Side-chain swaps in a minibinder for a Vibrio c-type cytochrome

The target is a c-type cytochrome from Vibrio: MNKPLLVLCMLLPTLALANPHKEIIEARQAAFQTVEENTDAIAAALRGSEIDWAALATLSAQLVEQTLLLQTAFPQGSTEDSKARTSIWENPDKFKEQLAKLDASMIQLNTAVLAQNQSGASDTIKEGLTTCKACHRSYRARR

The starting binder is: QSSIFIIVYIILQKSKNEKLKKEMEEAKKEFLESDDSENPIARNQILVKLLMLARKLIQEQQQ

Predicted starting complex, target first:
Amino acid sequence: MNKPLLVLCMLLPTLALANPHKEIIEARQAAFQTVEENTDAIAAALRGSEIDWAALATLSAQLVEQTLLLQTAFPQGSTEDSKARTSIWENPDKFKEQLAKLDASMIQLNTAVLAQNQSGASDTIKEGLTTCKACHRSYRARR
Amino acid sequence: QSSIFIIVYIILQKSKNEKLKKEMEEAKKEFLESDDSENPIARNQILVKLLMLARKLIQEQQQ
């Protein structure tokens, strides 16, 4: 099924019950979950003695993909996400800076992984975990 | 096939930088023609190249 035209639904509100941004809201929720899961998995693997660099390349490429999605996942009018803190839209420059730092960390991690640089990847994932937590705390409402 | 191709499509519709758009279309074609089962590291490198081109286009649209 070659339906790339469904992509436009992420920029144009789709009429799904009461929330016209349903697809982008679901995508950003899934992106944060993937970022958390993949960073935890990479950190655990880097502490091991035999590193599957091909698996880490896949996991870190997915991180770079998801953090790119997050750069564009907060359009104006998408405030009806019950999991998102309203402070994101009250101080959008701060949140965008956090997302940019997360994105830079994941790009740096992928570079280190592709070079099979264990010490570089380990240092980068420590900063990536901190950035991931900060970004997720700014995004996620307590409920 | 993934949410990134949705973002790539939207970026390509809005960009006026024809050189970067051509590079991005070529990288997308290269990715779609690659076979993950034979060389997953190389396929992931092509994907990241596509993702970095998308970032350049987004950055230019914000100028």

All structures and binding effects here are computed rather than measured, and may be mistaken.

Trial 1 makes the binder swaps Ile10→Val/Ile41→Leu/Leu51→Gly. Ile10 has no steady target contact, Ile41 rests on target Ala54, and Leu51 sits against target Val64, Glu65 and Leu68. Does this variant retain less predicted affinity than the starting binder?

Result: Yes, it is predicted to retain less, so the starting binder remains the working design. The variant cannot be placed reliably on the target. Glycine may leave a gap and loosen the binder's third helix, though its effect is not isolated.

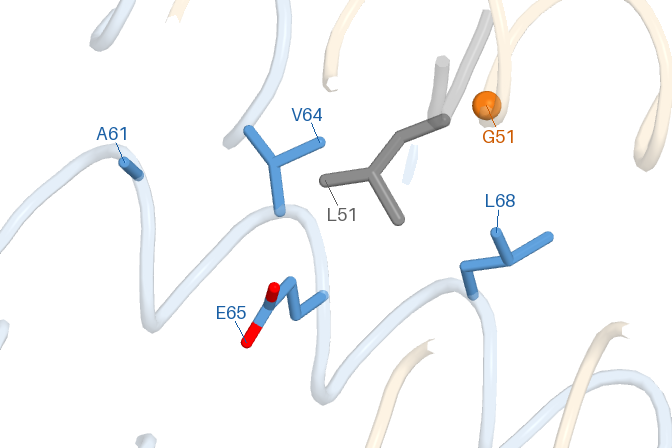
Leu51→Gly beside target Val64, Glu65 and Leu68, with the old side chain gray, the new residue orange and target residues blue. Here and below, any dashes link polar atoms that lie close in one sampled model; some don't hold up in repeat predictions, and the text doesn't count them.

Trial 2 makes Ser2→Asp/Ser3→Asn/Tyr9→Phe. Both serines graze target Glu65, Ser3 also brushes target Gln66 and Leu69, and Tyr9 has no regular partner. Do these swaps cost any predicted binding?

Result: No cost; predicted binding roughly holds, and the working design stays. None of the new residues steadily touches the target, suggesting that those light contacts matter little.

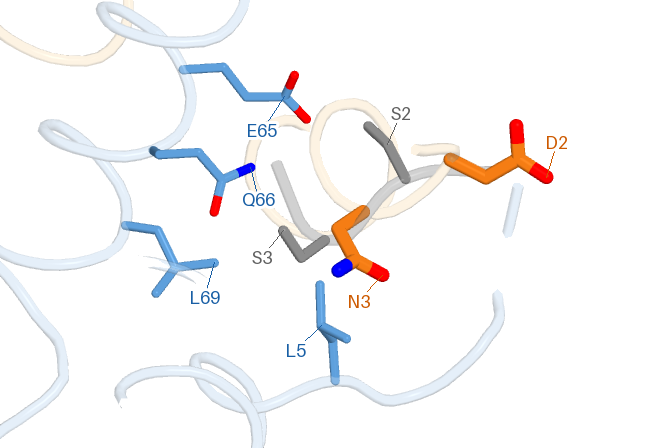
Ser2→Asp/Ser3→Asn near target Glu65, Gln66 and Leu69.

Trial 3 makes Ile6→Arg/Pro40→Glu/Leu47→Phe. Of the old residues, only Leu47 reaches the target, lightly touching its Ala61. Does the modelled association become less stable?

Result: No, it is predicted to become more stable, and all three swaps enter the working design. The binder shifts position: Arg6 forms a salt bridge with target Glu23, Glu40 skims target Ala54 and Thr58, and Phe47 lies against target Ala61 and Glu65. The charge pair and the ring's broader surface could both contribute.

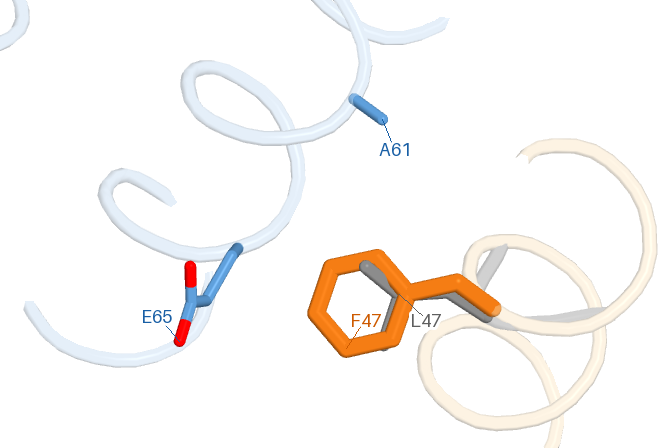
Leu47→Phe beside target Ala61 and Glu65.

Trial 4 makes Asn44→Val/Leu51→His/Arg55→Phe, all in the third helix. Asn44 hydrogen-bonds to target Thr58 and touches target Ala57 and Ala61, while Leu51 covers target Val64, Glu65 and Leu68. Arg55 hydrogen-bonds to the target's Val64 backbone, lies on its Leu68 and Ile107, and forms a salt bridge with its Asp103. True or false: the variant is predicted to bind less well than the working design.

Result: True; predicted binding is far weaker, and the swaps are dropped. No dependable bound arrangement emerges. Valine and phenylalanine cannot supply the old polar bonds, and histidine may suit leucine's largely nonpolar site poorly.

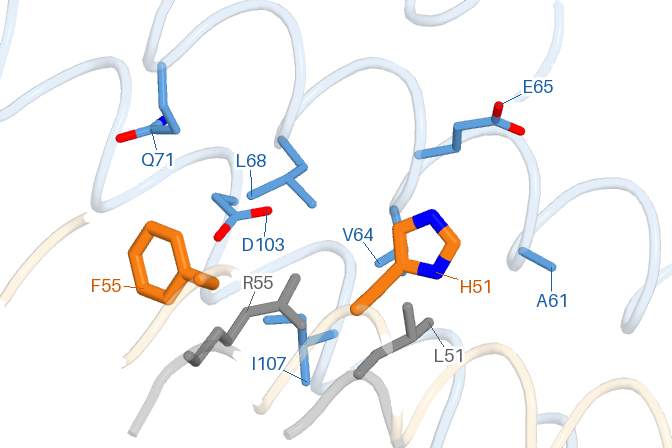
Leu51→His/Arg55→Phe near target Val64, Leu68, Asp103 and Ile107.

Trial 5 makes Ile4→Val/Leu51→Asn. Ile4, in the first helix, shares target Glu65 and Leu68 with Leu51, which also meets target Val64. Do these swaps affect predicted binding?

Result: They seem to: predicted binding weakens, and neither is kept. Val4 loses target Leu68 but still touches target Glu65, adding a backbone hydrogen bond to it; binder Ser3 also gains a hydrogen bond there. Asn51 keeps leucine's neighbors. The new bonds probably fail to repay the loss of nonpolar packing.

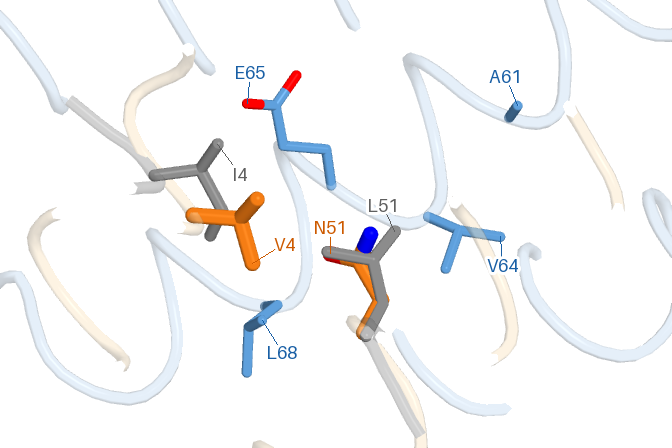
Ile4→Val/Leu51→Asn beside target Val64, Glu65 and Leu68.

Trial 6 makes Ile7→Leu/Ile41→Val. Ile7, in the first helix, leans on target Leu69, and Ile41, in the third, on target Ala54. Does this variant retain less predicted affinity than the working design?

Result: No, it is predicted to hold more, and both swaps carry forward. Leu7 reaches target Leu68, Leu69 and Thr72, and Val41 keeps target Ala54, although binder Asn44 loses target Ala57. Leucine's different branching may fit this leucine-rich patch better, but the swaps are not tested separately.

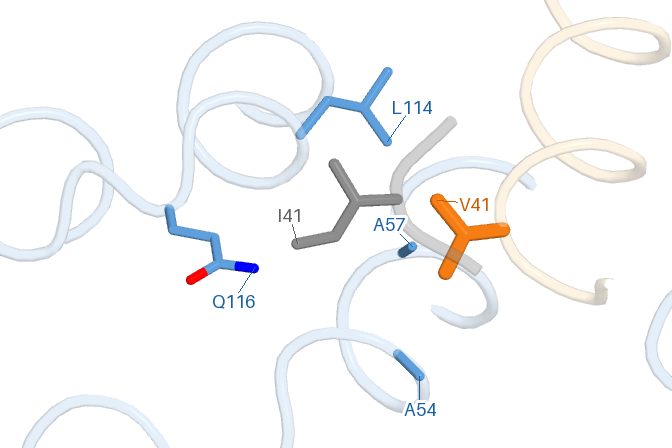
Ile41→Val near target Ala54, Ala57 and Leu114.

Trial 7 makes Arg43→Glu/Phe47→Asp in the third helix. Arg43 has no lasting target contact, while Phe47 rests on target Glu65. Does this cost any predicted binding?

Result: Yes, much predicted binding is lost, and the working design stands. The variant's placement is uncertain. Aspartate removes the ring and may be repelled by target Glu65, with binder Glu43 adding more negative charge.

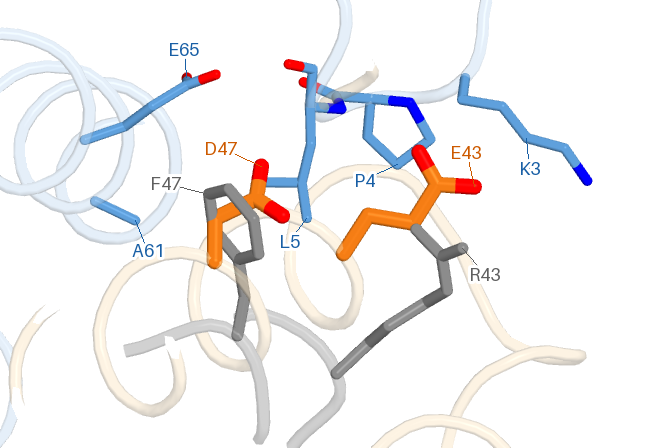
Arg43→Glu/Phe47→Asp overlaid on the earlier design's pose, near target Lys3, Ala61 and Glu65.

Trial 8 makes Phe5→Trp/Arg55→Tyr/Ile58→Val. Phe5 lacks a steady partner, and Ile58 grazes target Leu68 and Thr72. Arg55 has its earlier contacts plus a hydrogen bond to target Thr67. Is the modelled association less stable?

Result: Yes, it is predicted to be far less stable, and the swaps are discarded. No trustworthy contacts can be read. One likely cause is that neutral tyrosine cannot replace the salt bridge to target Asp103.

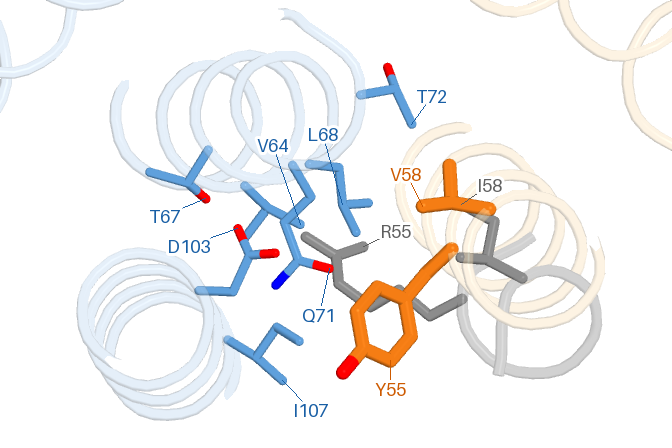
Arg55→Tyr/Ile58→Val near target Leu68, Thr72 and Asp103.

Trial 9 makes Val48→Ala/Leu51→Glu/Arg55→Lys. Val48 sits on target Ala61, Leu51 and Arg55 share target Val64 and Leu68, and Arg55 pairs with target Asp103. True or false: predicted binding falls below that of the working design.

Result: True; predicted binding falls sharply, with no reliable placement, and nothing is kept. Alanine offers less surface, and glutamate may bury a charge beside target Glu65. Lysine stays positive but lacks arginine's forked array of hydrogen-bond donors.

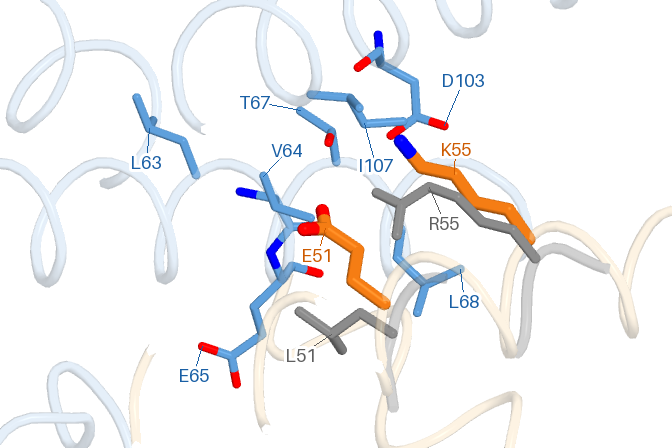
Leu51→Glu/Arg55→Lys overlaid on the earlier design's pose, near target Val64, Glu65 and Asp103.

Trial 10 makes Phe31→Ile/Gln45→His/Leu51→Ile. Phe31, in the second helix, makes no steady target contact; Gln45 touches target Leu114, and Leu51 target Val64, Glu65 and Leu68. Is predicted binding affected?

Result: It seems so: predicted binding weakens greatly, and the working design stays. The complex is too uncertain for contacts to explain why. Isoleucine's branching may fit position 51 poorly, or the other swaps may disturb the fold or interface.

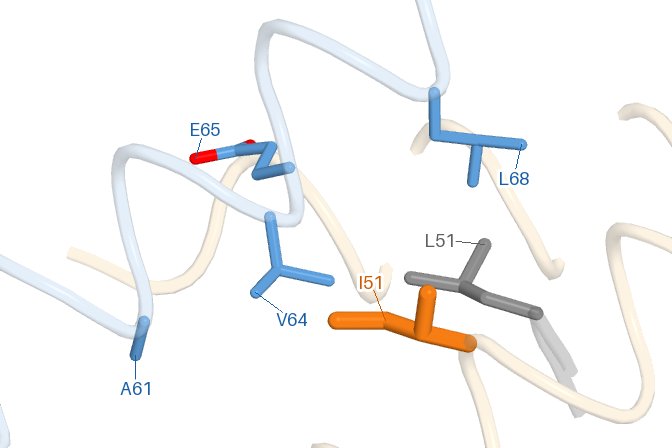
Leu51→Ile beside target Val64, Glu65 and Leu68.

Trial 11 makes Ser2→Arg/Leu51→Asn/Arg55→Lys. Ser2, in a loop, now has no regular partner, while Leu51 and Arg55 both touch target Leu68 and Arg55 reaches target Asp103. Does the variant retain less predicted affinity?

Result: Yes, it is predicted to retain far less and is set aside, with no clear binding position. The drop exceeds that of trial 5, which also has Asn51, hinting that lysine substitutes poorly for arginine, though other differences could contribute.

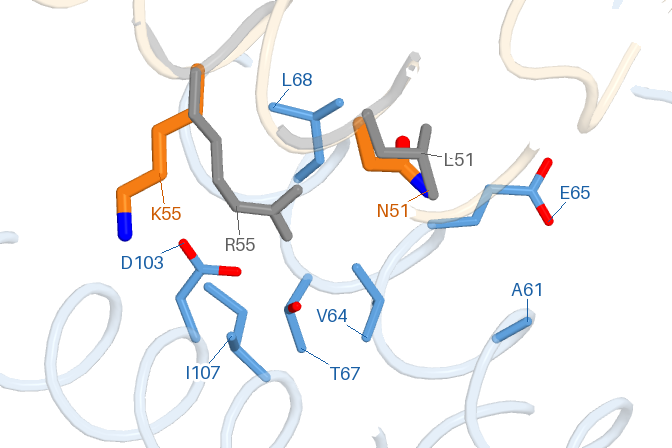
Leu51→Asn/Arg55→Lys overlaid on the earlier design's pose, near target Val64, Leu68 and Asp103.

Trial 12 makes Ser2→Met/Met52→Val/Arg55→Phe. Ser2 lacks steady contact, while Met52 and Arg55 both lie against target Ile107. Do these swaps cost any predicted binding?

Result: Yes, the predicted loss is large, and they are dropped. The bound structure is uncertain. Shorter valine may miss target Ile107, and phenylalanine offers no charge to target Asp103.

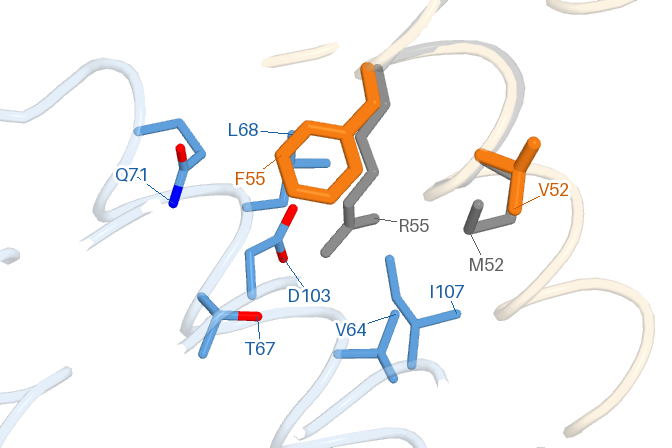
Met52→Val/Arg55→Phe overlaid on the earlier design's pose, near target Asp103 and Ile107.

Trial 13 makes Gln45→Asn/Arg55→Met/Ile58→Leu. Gln45 meets target Leu114, Arg55 bonds with target Val64, Thr67 and Asp103, and Ile58 brushes target Leu68 and Thr72. Does the modelled association become less stable?

Result: Yes, predicted stability drops steeply, and the working design stands. No convincing placement emerges. Methionine resembles arginine's nonpolar stem, so the missing charged tip is a plausible cause.

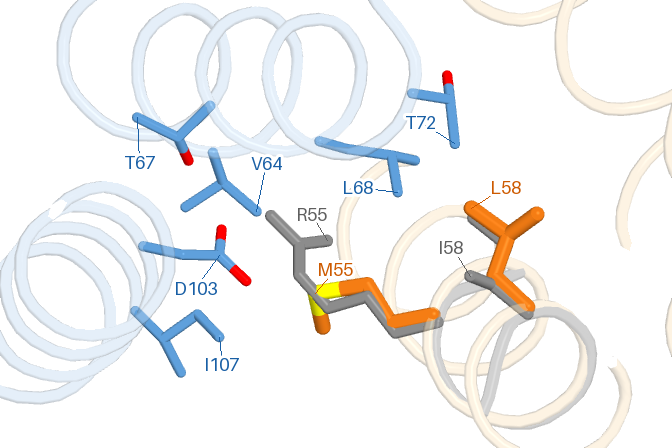
Arg55→Met/Ile58→Leu overlaid on the earlier design's pose, near target Leu68, Thr72 and Asp103.

Trial 14 makes Asn44→Ala/Leu53→Val/Ile58→Leu. Asn44 hydrogen-bonds to target Thr58 and touches target Ala61, Leu53 has no steady partner, and Ile58 skims target Leu68 and Thr72. True or false: the variant is predicted to bind less well than the working design.

Result: False; it is predicted to bind better and becomes the working design. Ala44 settles on target Ala57, Leu58 on target Thr72, and binder Val48 gains target Asn110; Val53 makes no steady contact. Closer packing may outweigh the lost hydrogen bond. Leu58 now seems an unlikely cause of trial 13's loss.

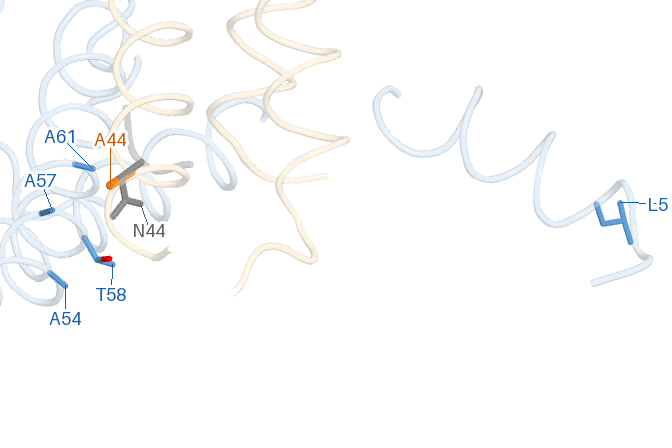
Asn44→Ala near target Ala57, Thr58 and Ala61.

Trial 15 makes Gln13→Glu/Asp36→Lys/Ile46→Ala, in the first helix, a loop and the third helix. None of the old residues consistently touches the target. Do the swaps affect predicted binding?

Result: They don't appear to, and are not kept. The new residues also lack steady contacts, which probably explains the similar prediction despite the altered charges.

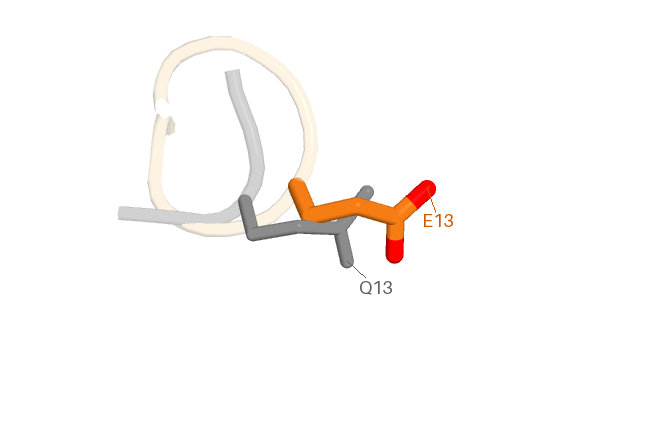
Gln13→Glu, with no target residue close enough to draw.

Trial 16 makes Ile10→Arg/Gln61→Asn, in the first and third helices. Neither old residue has a regular target partner. Does this variant retain less predicted affinity?

Result: No, predicted affinity is about the same, and the working design stays. Neither replacement engages the target steadily, so these positions probably contribute little.

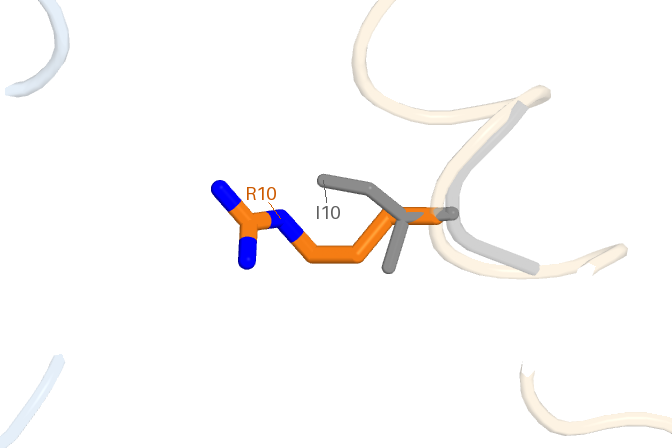
Ile10→Arg, with no target residue near enough to show.

The best design overall comes from trial 14 and is predicted to bind far better than the start, with a confidently modelled interface. It carries Ile6→Arg/Ile7→Leu/Pro40→Glu/Ile41→Val/Asn44→Ala/Leu47→Phe/Leu53→Val/Ile58→Leu.

Its sequence is: QSSIFRLVYIILQKSKNEKLKKEMEEAKKEFLESDDSENEVARAQIFVKLLMVARKLLQEQQQ

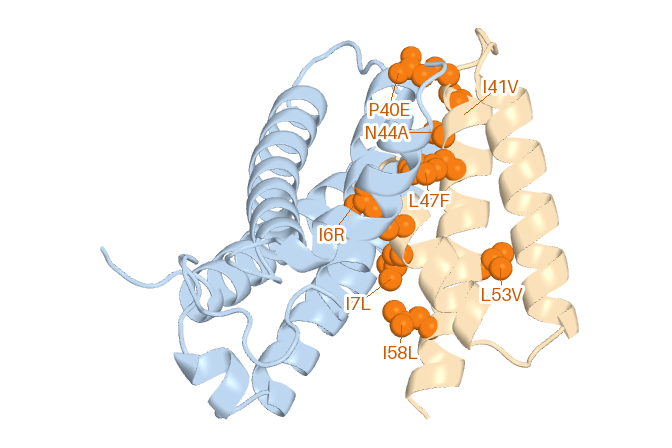
The final complex, target pale blue and binder pale orange, with side chains that differ from the start as orange spheres.

For this target, the predictions favor a third helix with leucine at 51, against target Val64, Glu65 and Leu68, and arginine at 55, joining target Asp103 to the target's Val64 backbone. Around these, they favor small nonpolar residues at binder positions 41 and 44 facing target alanines, an aromatic ring at 47, and packing from binder Gln45, Val48, Met52 and Leu58. Binder Glu40 adds a hydrogen bond to target Thr58. In the first helix, they favor nonpolar Ile4 and Leu7 over target Leu68 and Leu69, and positive Arg6 opposite target Glu23.

The predictions argue against replacing binder Leu51 or Arg55, even with similar residues, and against acidic side chains at binder positions 47 and 51, beside target Glu65. Because every trial combines swaps, each single-position preference remains an inference.